The target was the putative pre-16S rRNA nuclease of Rickettsia typhi.

Target sequence: MIIKNLQEFYRLLIPNEPLIAIDYGSKKIGVALSDQALAIAMPLNTITELNQRVIITSLLNIIEKYQVCGIVIGLPIDMSGGVTKQTNIVMKFADKLKQSVSLPIYLQDERLTTKSANNFLKSFGIKRKDRNNNDDAVAASMILEIVLNAIKRFNL

Starting minibinder sequence: QTKREKEWKKLKEEYGEYFPEFDKLVNEEAKKEGVDPKDKAERDKVIRKAAREFSKKHGLKWAIFSGKYVKYKAAQQ

Computed backbone of the complex, before any changes:
Amino acid sequence: MIIKNLQEFYRLLIPNEPLIAIDYGSKKIGVALSDQALAIAMPLNTITELNQRVIITSLLNIIEKYQVCGIVIGLPIDMSGGVTKQTNIVMKFADKLKQSVSLPIYLQDERLTTKSANNFLKSFGIKRKDRNNNDDAVAASMILEIVLNAIKRFNL
Amino acid sequence: QTKREKEWKKLKEEYGEYFPEFDKLVNEEAKKEGVDPKDKAERDKVIRKAAREFSKKHGLKWAIFSGKYVKYKAAQQ
């Protein structure tokens, strides 16, 4: 199910089990994993498959392997707060994933994030195709780090 | 047969022997925890917890099994 409120998302988590974060791109999908204490976000891998069923199967295998208790998906919204084509693509993917899992899914607004700032700088004059093989997984870890930091505030 | 009907037949062939037993377990654990049957989010949390031990006991993959069970229950309305 898709959860709009971060406190409600946190309430639905199983203690001492990690989260994953997904940076859903048109060509590559970045995946990051937290530790079990929800303190640290780590890049995990990049999925280059375009078939959505295969993508979802790959994610289910990761969820199984690491005993994941919740899913974060980065939601790319226009800086003005508007919905873009990429926003709709991500929302459709989230709807499809929710039909295949019993886990809570949280959509993390990507505006004003380190990822958003880096993507803006890259689009501004960066022509680099020499990306590290984990660039998309690093982007996913940045998204996850925002959620982990916000969750830490609930426990204080 | 429609695409949806083929998927249900495949689910029953692969997991059909487990679903009645697991359904009973989920309902018992939900009642024990005082979970409202209409609270889907809290019920799914019970499903996730129960699936870990049930799947281990039966040699199943808990993430796949719990996802298939959720589809099975949605199909029953």
């Amino acid at each position: 199910m898709i959860i709009k409120n971060l406190q409600e998302f946190y309430r639905l988590l199983i203690p001492n089990e990690p989260l994953i974060a997904i940076d859903y791109g048109s060509k590559k999908i970045g995946v990051a994993l937290s530790d079990q204490a929800l303190a640290i976000a780590m890049p995990l891998n990049t999925i280059t498959e375009l078939n959505q069923r295969v993508i979802i199967t790959s994610l289910l295998n990761i969820i199984e392997k690491y005993q994941v208790c919740g899913i974060v998906i980065g939601l790319p919204i226009d800086m003005s707060g508007g919905v873009t084509k990429q926003t709709n693509i991500v929302m459709k993917f989230a709807d499809k994933l929710k039909q295949s899992v019993s886990l809570p899914i949280y959509l993390q607004d990507e505006r004003l994030t380190t990822k958003s700032a880096n993507n803006f700088l890259k689009s501004f004059g960066i022509k680099r195709k020499d990306r590290n093989n984990n660039d998309d997984a690093v982007a996913a870890s940045m998204i996850l780090e925002i959620v982990l930091n916000a969750i830490k505030r609930f426990n204080l | 047969q429609t695409k949806r009907e083929k998927e249900w037949k495949k689910l029953k062939e692969e997991y059909g022997e487990y679903f009645p037993e697991f359904d009973k377990l989920v309902n018992e654990e939900a009642k024990k925890e005082g979970v409202d049957p209409k609270d889907k989010a809290e019920r799914d949390k019970v499903i996730r917890k129960a699936a870990r031990e049930f799947s281990k006991k039966h040699g199943l993959k808990w993430a796949i099994f719990s996802g298939k069970y959720v589809k099975y229950k949605a199909a029953q309305q």

All structures and effects on binding described here were computed, and none was measured experimentally.

## Trial 1: A41I+K45F+S66H

The complex with A41I+K45F+S66H was predicted to be looser than with the starting binder, which remained the working design. On binder helix 2, A41 had rested against target M1 and L12, while K45 lay along target L12 and hydrogen-bonded to the R11 backbone. On helix 3, S66 had bonded to target S102. The variant could not be placed reliably. Phenylalanine cannot supply lysine's side-chain hydrogen bond, but any of the substitutions could have been responsible.

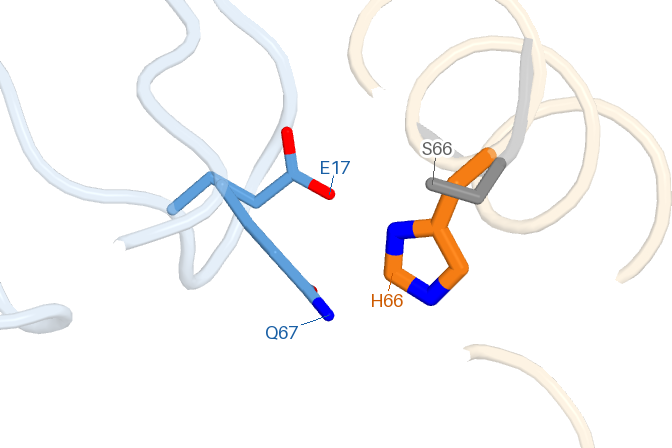
S66H near target E17 and Q67, with the old binder overlaid on the new pose, the old side chain gray, the new one orange and target residues blue. These views use one predicted model apiece and draw its polar contacts as dashes; the text follows the consensus of the predictions, so the two can differ.

## Trial 2: A41L+D44N+K71N

A41L+D44N+K71N was expected to weaken binding and was dropped. Leucine added bulk beside target M1 and L12. The asparagines removed charges from binder D44, which had grazed target M1 and S102, and binder K71, which had just reached target Q99 and S100. No convincing binding mode emerged, and these modest contacts did not explain why.

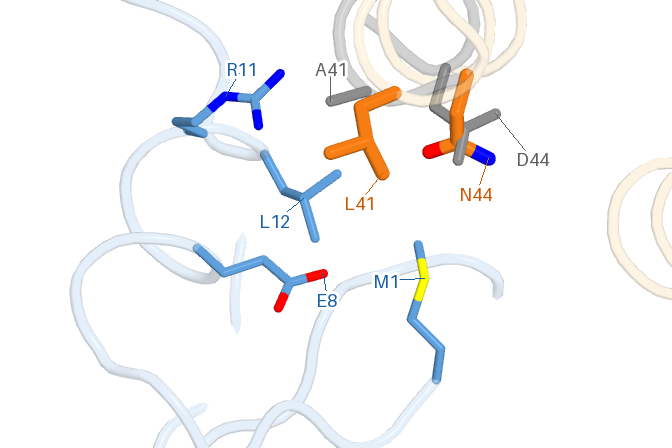
A41L+D44N near target M1, E8, R11 and L12, with the old binder overlaid on the new pose.

## Trial 3: K3Q

For K3Q, modelled binding came out level with the working design, which was kept. K3, on binder helix 1, had sat near the similarly charged target R53, whereas glutamine made no lasting contact. Small additions appeared elsewhere, including a hydrogen bond from binder W62 to target Q67. The repulsion had presumably cost little.

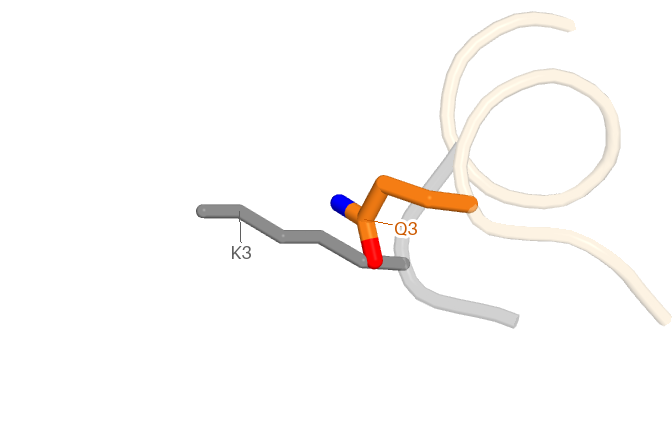
K3Q, with the old binder overlaid on the new pose and no target residue near enough to draw.

## Trial 4: R48V+R52V+W62V

The R48V+R52V+W62V binder was predicted to hold more loosely than the working design and was set aside. On helix 2, R48 had hydrogen-bonded to the backbone of target L12 and S102, and R52 had paired with target E17. On helix 3, W62 had covered target I63, E64 and Q67. Valine offers neither arginine's reach and charge nor tryptophan's broad face, which plausibly explained the lack of a dependable pose, though the individual costs could not be separated.

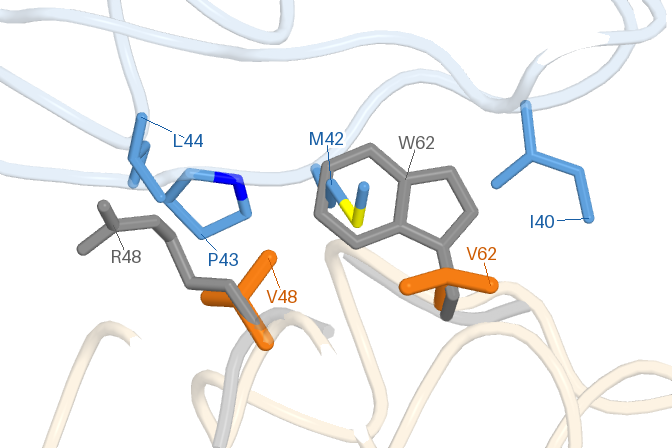
R48V+W62V near target I40, M42, P43 and L44, with the old binder overlaid on the new pose.

## Trial 5: K12E+K61P

K12E+K61P gave a predicted loss of affinity and was not kept. K12, on binder helix 1, had made no persistent contact, while K61, in the loop before helix 3, had leaned on target E64. The variant's placement was uncertain. Proline may have constrained that loop unfavorably, although an effect of the charge reversal could not be excluded.

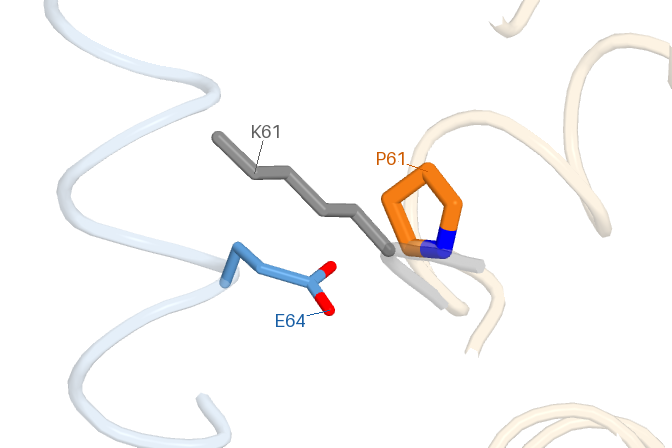
K61P beside target E64.

## Trial 6: K61R+W62L+G67Y

With K61R+W62L+G67Y, the modelled complex was likely looser, so the working design stood. Arginine preserved the charge beside target E64, but leucine removed the ring lying over target I63, E64 and Q67. Tyrosine added bulk on helix 3, where glycine had skimmed target S100 and V101. Lost packing or crowding could have contributed, but there was no trustworthy pose to distinguish them.

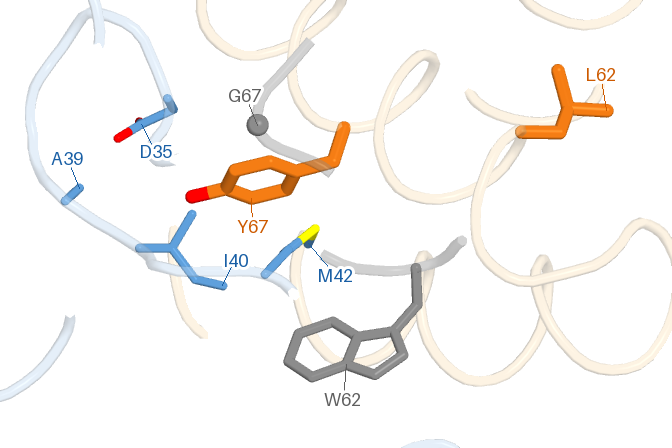
W62L+G67Y near target D35, A39, I40 and M42, with the old binder overlaid on the new pose.

## Trial 7: E42M+V70I

E42M+V70I was expected to improve binding, and it became the working design. On binder helix 2, E42 had formed a salt bridge with target R11, and methionine lay against that arginine instead. On helix 3, isoleucine settled onto target S102, which valine had scarcely reached. Exposed salt bridges often yield little net energy, and arginine offers a sizeable surface to cover, so better packing was a reasonable explanation. Neither substitution was tested alone.

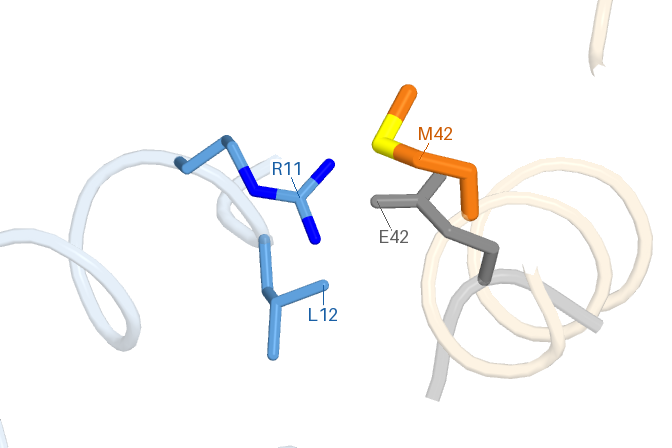
E42M beside target R11 and L12.

## Trial 8: M42Y

Computed binding for M42Y was on par with the working design, and methionine stayed. Tyrosine also rested on target R11, suggesting that either a flexible nonpolar chain or a ring could cover it. Elsewhere, binder R52 gained contacts with target E17 and Q67, while binder K61 and W62 lost packing around target E64.

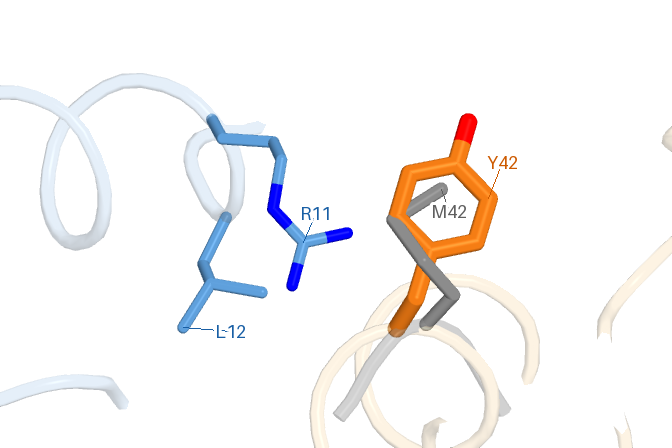
M42Y beside target R11 and L12.

## Trial 9: G67N

The G67N binder was predicted to be far tighter than the working design and replaced it. Glycine, on binder helix 3, had only brushed target S102. Asparagine hydrogen-bonded to the backbone of target Q99 and S100, fitted against V101 and bonded to S102, while binder S66 gave up its own bond to that serine.

A target helix ends at Q99 and S100, and such ends leave backbone carbonyls without helical partners. The asparagine amide probably capped them, supplying a short, well-directed donor where there had been no side chain.

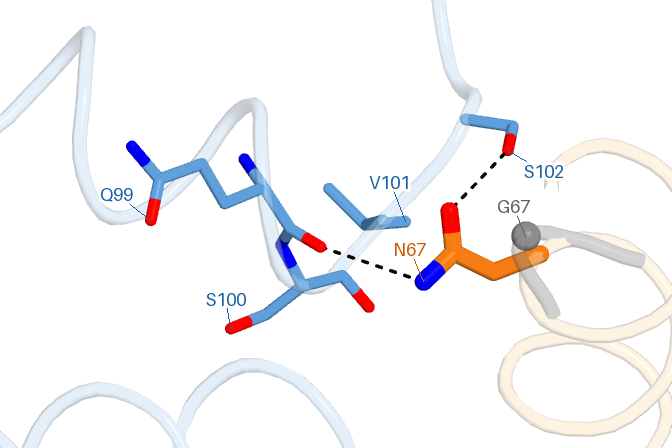
G67N beside target Q99, S100, V101 and S102.

## Trial 10: K71Y

K71Y left predicted affinity about the same and was not adopted. K71, on binder helix 3, had hydrogen-bonded to the backbone of target Q99. Tyrosine bonded to the backbone of target K98, V101 and S102 and spread over Q99, S100 and V101. The richer contacts brought no clear benefit, perhaps because binder K45 and K61 lost packing elsewhere.

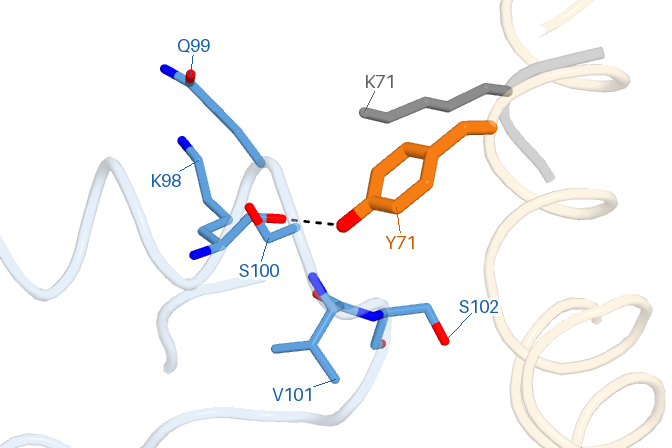
K71Y beside target residues K98 through S102.

## Trial 11: A41K+K61S

The complex bearing A41K+K61S was predicted to be looser, leaving the working design unchanged. Binder K41 kept alanine's contacts with target M1 and L12, reached I3 and formed a salt bridge with E8. Binder S61 replaced lysine's packing against target E64 with a hydrogen bond. Among other shifts, binder N67 exchanged its bond to the target Q99 backbone for one to the S102 backbone. Such rearrangements may have outweighed the local gains.

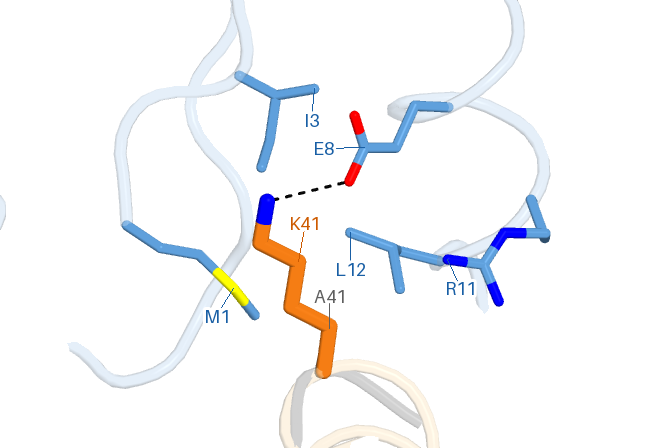
A41K beside target M1, I3, E8, R11 and L12.

## Trial 12: D39W

D39W was expected to weaken binding and was discarded. In the working design, D39 reached from the loop before helix 2 to form a salt bridge with target R11. Tryptophan found no stable partner, and binder M42 also lost its hold on R11, with further losses at binder K45 and R52. The aspartate may have helped seat this edge of the interface.

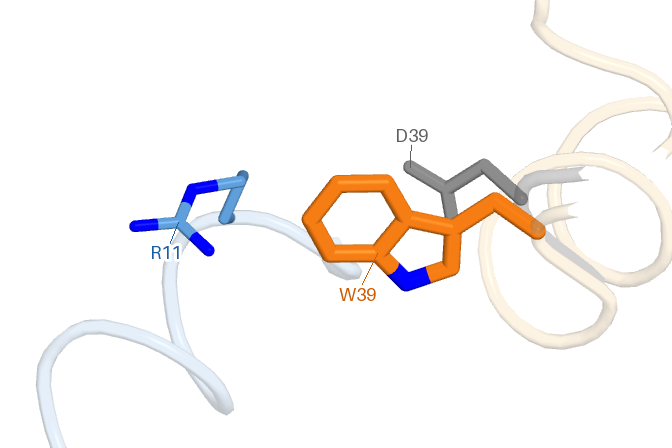
D39W near target R11.

## Trial 13: R48Y

For R48Y, modelled binding fell far below that of the working design, so arginine stayed. Binder R48 had hydrogen-bonded to the backbone of target L12 and S102 while lying against S102 and L103, bridging segments far apart in sequence. With tyrosine, the binder had no well-defined position. A rigid phenol probably could not replace a flexible side chain that donates hydrogen bonds in several directions.

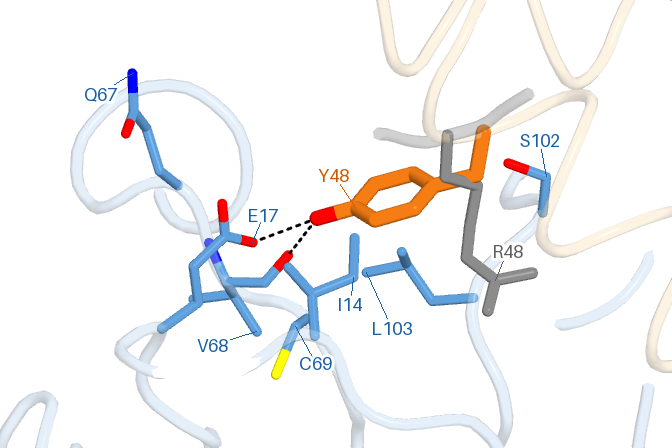
R48Y near target I14, E17, Q67, V68, C69, S102 and L103.

## Trial 14: D39E+M42E+D44F

D39E+M42E+D44F produced a large predicted loss of affinity and was rejected. Binder E39 kept its predecessor's charge but lost the salt bridge to target R11, which instead paired with and lay against binder E42. F44 rested on target M1, which aspartate had hardly touched. The result was consistent with R11 preferring an acid at binder position 39 and an uncharged cover at 42, although F44 might also have been costly.

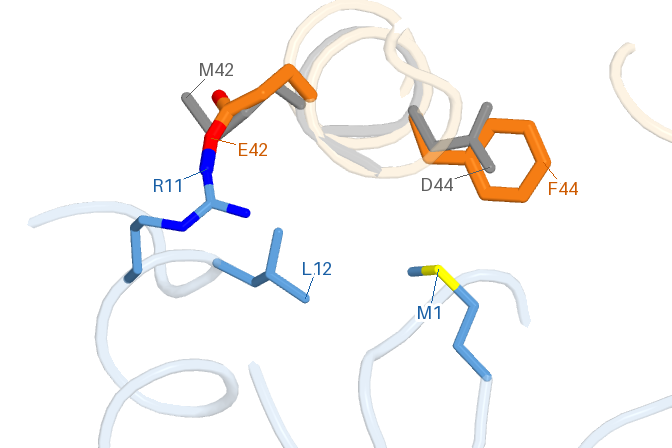
M42E+D44F beside target M1, R11 and L12.

## Trial 15: K61Y

The K61Y binder was predicted to be looser than the working design and was not retained. Tyrosine leaned on target E64 as lysine had, but neighboring binder W62 lost its packing there. The ring may have interfered with the tryptophan, though the same contact had disappeared without penalty in trial 8, so the contacts did not settle the cause.

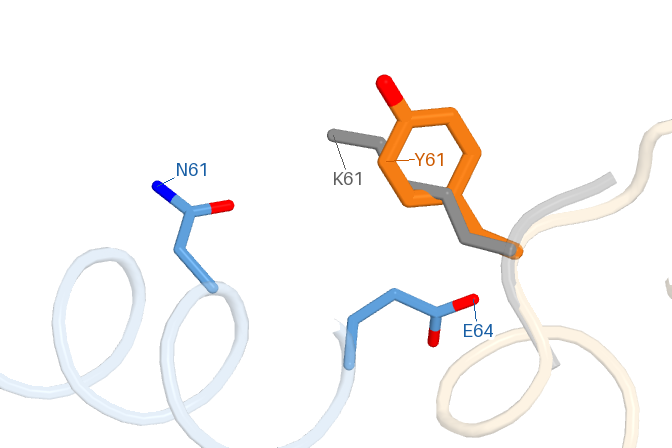
K61Y beside target N61 and E64.

## Trial 16: A41L+K61S+A63T

The complex with A41L+K61S+A63T was modelled as about equally tight, so the working design was kept. Binder L41 touched target M1 and L12, as alanine had, and S61 hydrogen-bonded to target E64. On helix 3, T63 retained alanine's backbone bond to E64, added a side-chain bond and nestled against target I63 and E64. These additions either mattered little or were offset, possibly by binder R52 losing its bond to target Q67.

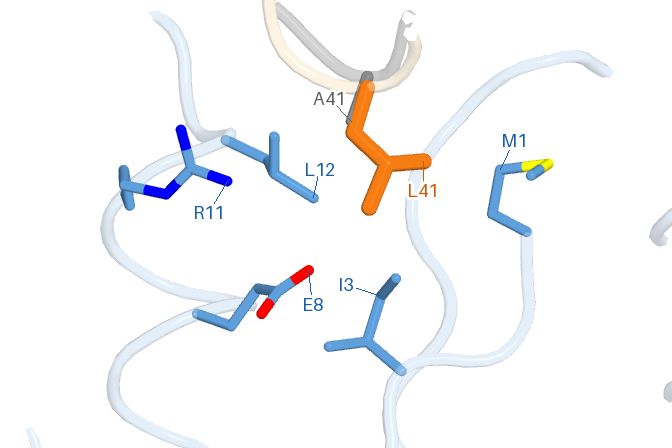
A41L beside target M1, I3, E8, R11 and L12.

## Trial 17: D36S+K61S+A63V

D36S+K61S+A63V was expected to improve binding slightly, and all three substitutions entered the working design. Binder loop position 36 made no sustained contact before or after. S61 again hydrogen-bonded to target E64, while V63 kept the backbone bond to E64 and added packing against target I63 and E64. A small nonpolar branch plausibly suited this helix surface, but its contribution was not isolated.

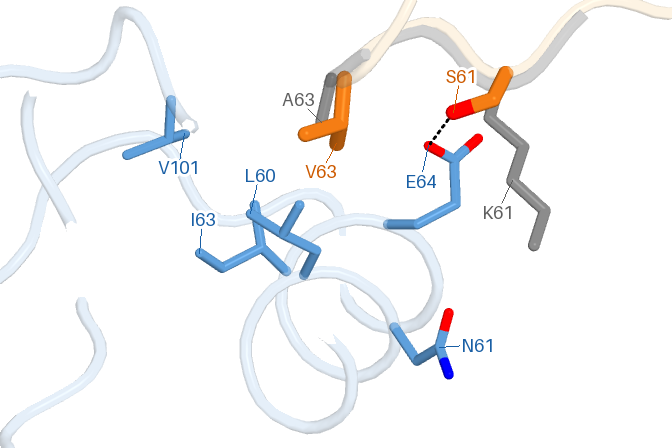
K61S+A63V beside target L60, N61, I63, E64 and V101.

## Trial 18: A41K

For A41K alone, computed binding matched the working design, and alanine stayed. Lysine extended the contact from target L12 to M1 and I3, but binder D39 and M42 both disengaged from target R11. The gains and losses may have cancelled.

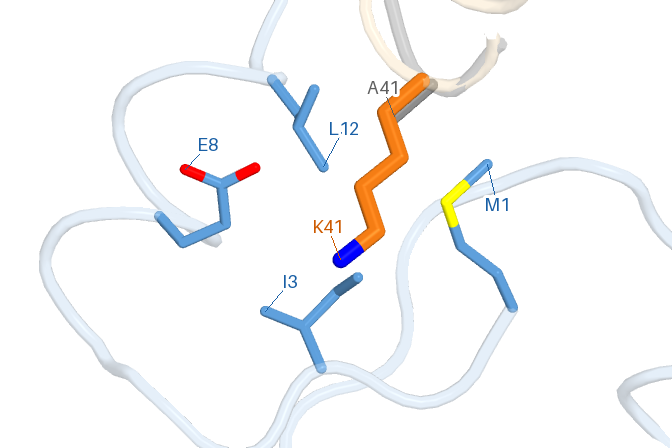
A41K beside target M1, I3, E8 and L12.

## Trial 19: Q1M+E13K+A41K

Q1M+E13K+A41K gave essentially unchanged predicted affinity and was not carried forward. Binder positions 1 and 13, at the N terminus and on helix 1, had no consistent target contact in either form. Binder K41 stayed against target L12 and formed a salt bridge with E8. As in trial 11, that bridge came without an overall gain.

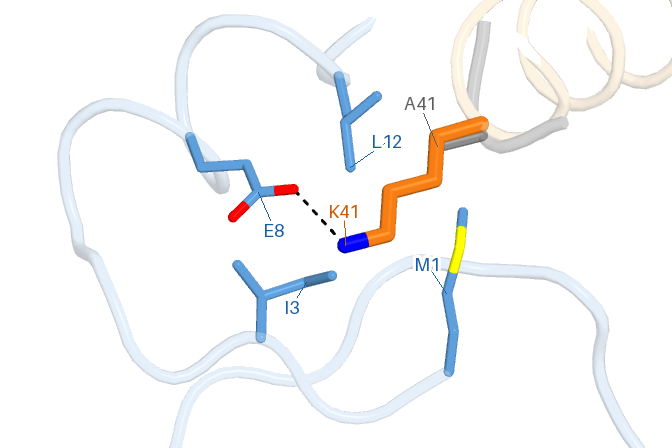
A41K near target M1, I3, E8 and L12.

## What the target wants from a binder

The best design came from trial 17 and carried D36S+E42M+K61S+A63V+G67N+V70I. It was predicted to bind far better than the starting binder, with moderate confidence in the modelled interface.

Final sequence: QTKREKEWKKLKEEYGEYFPEFDKLVNEEAKKEGVSPKDKAMRDKVIRKAAREFSKKHGLSWVIFSNKYIKYKAAQQ

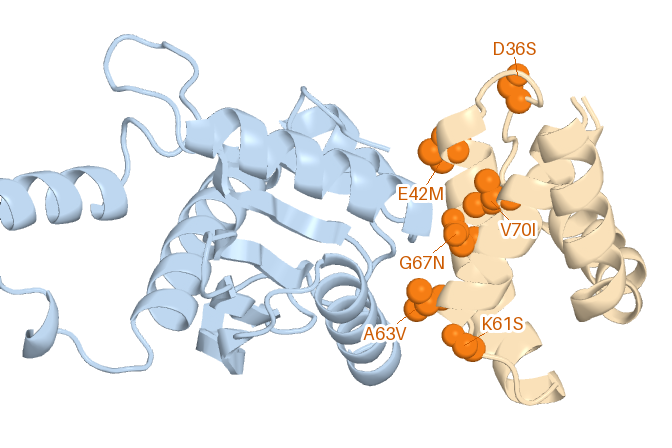
The whole final complex, with the target pale blue, the binder pale orange and side chains that differ from the start as orange spheres.

Above all, the predictions favored hydrogen-bond donors that reached the target's exposed backbone. Asparagine at binder position 67 gave the largest gain and, in the final model, bonded to the target S100 backbone and lay against V101. Arginine at binder position 48 bridged target L12 and S102. Binder K45 and K71 also engaged backbone, although tyrosine served about equally at 71.

Around those anchors, the predictions favored aspartate at binder position 39 and methionine or tyrosine at 42, both facing target R11. Binder R52 paired with target E17, and W62 covered target I63, E64 and Q67, though neither was varied alone. Serine at binder position 61 and valine at 63 suited the surface around target E64, with only a slight, shared gain as evidence. Alanine sufficed at binder position 41.

The predictions argued against aromatic replacements at binder positions 39, 48 and 61 and, less directly, against shrinking W62 or placing proline before it. Extra contacts at 41 and 71 brought no clear predicted benefit, so a new contact was best judged together with what the rest of the interface gave up.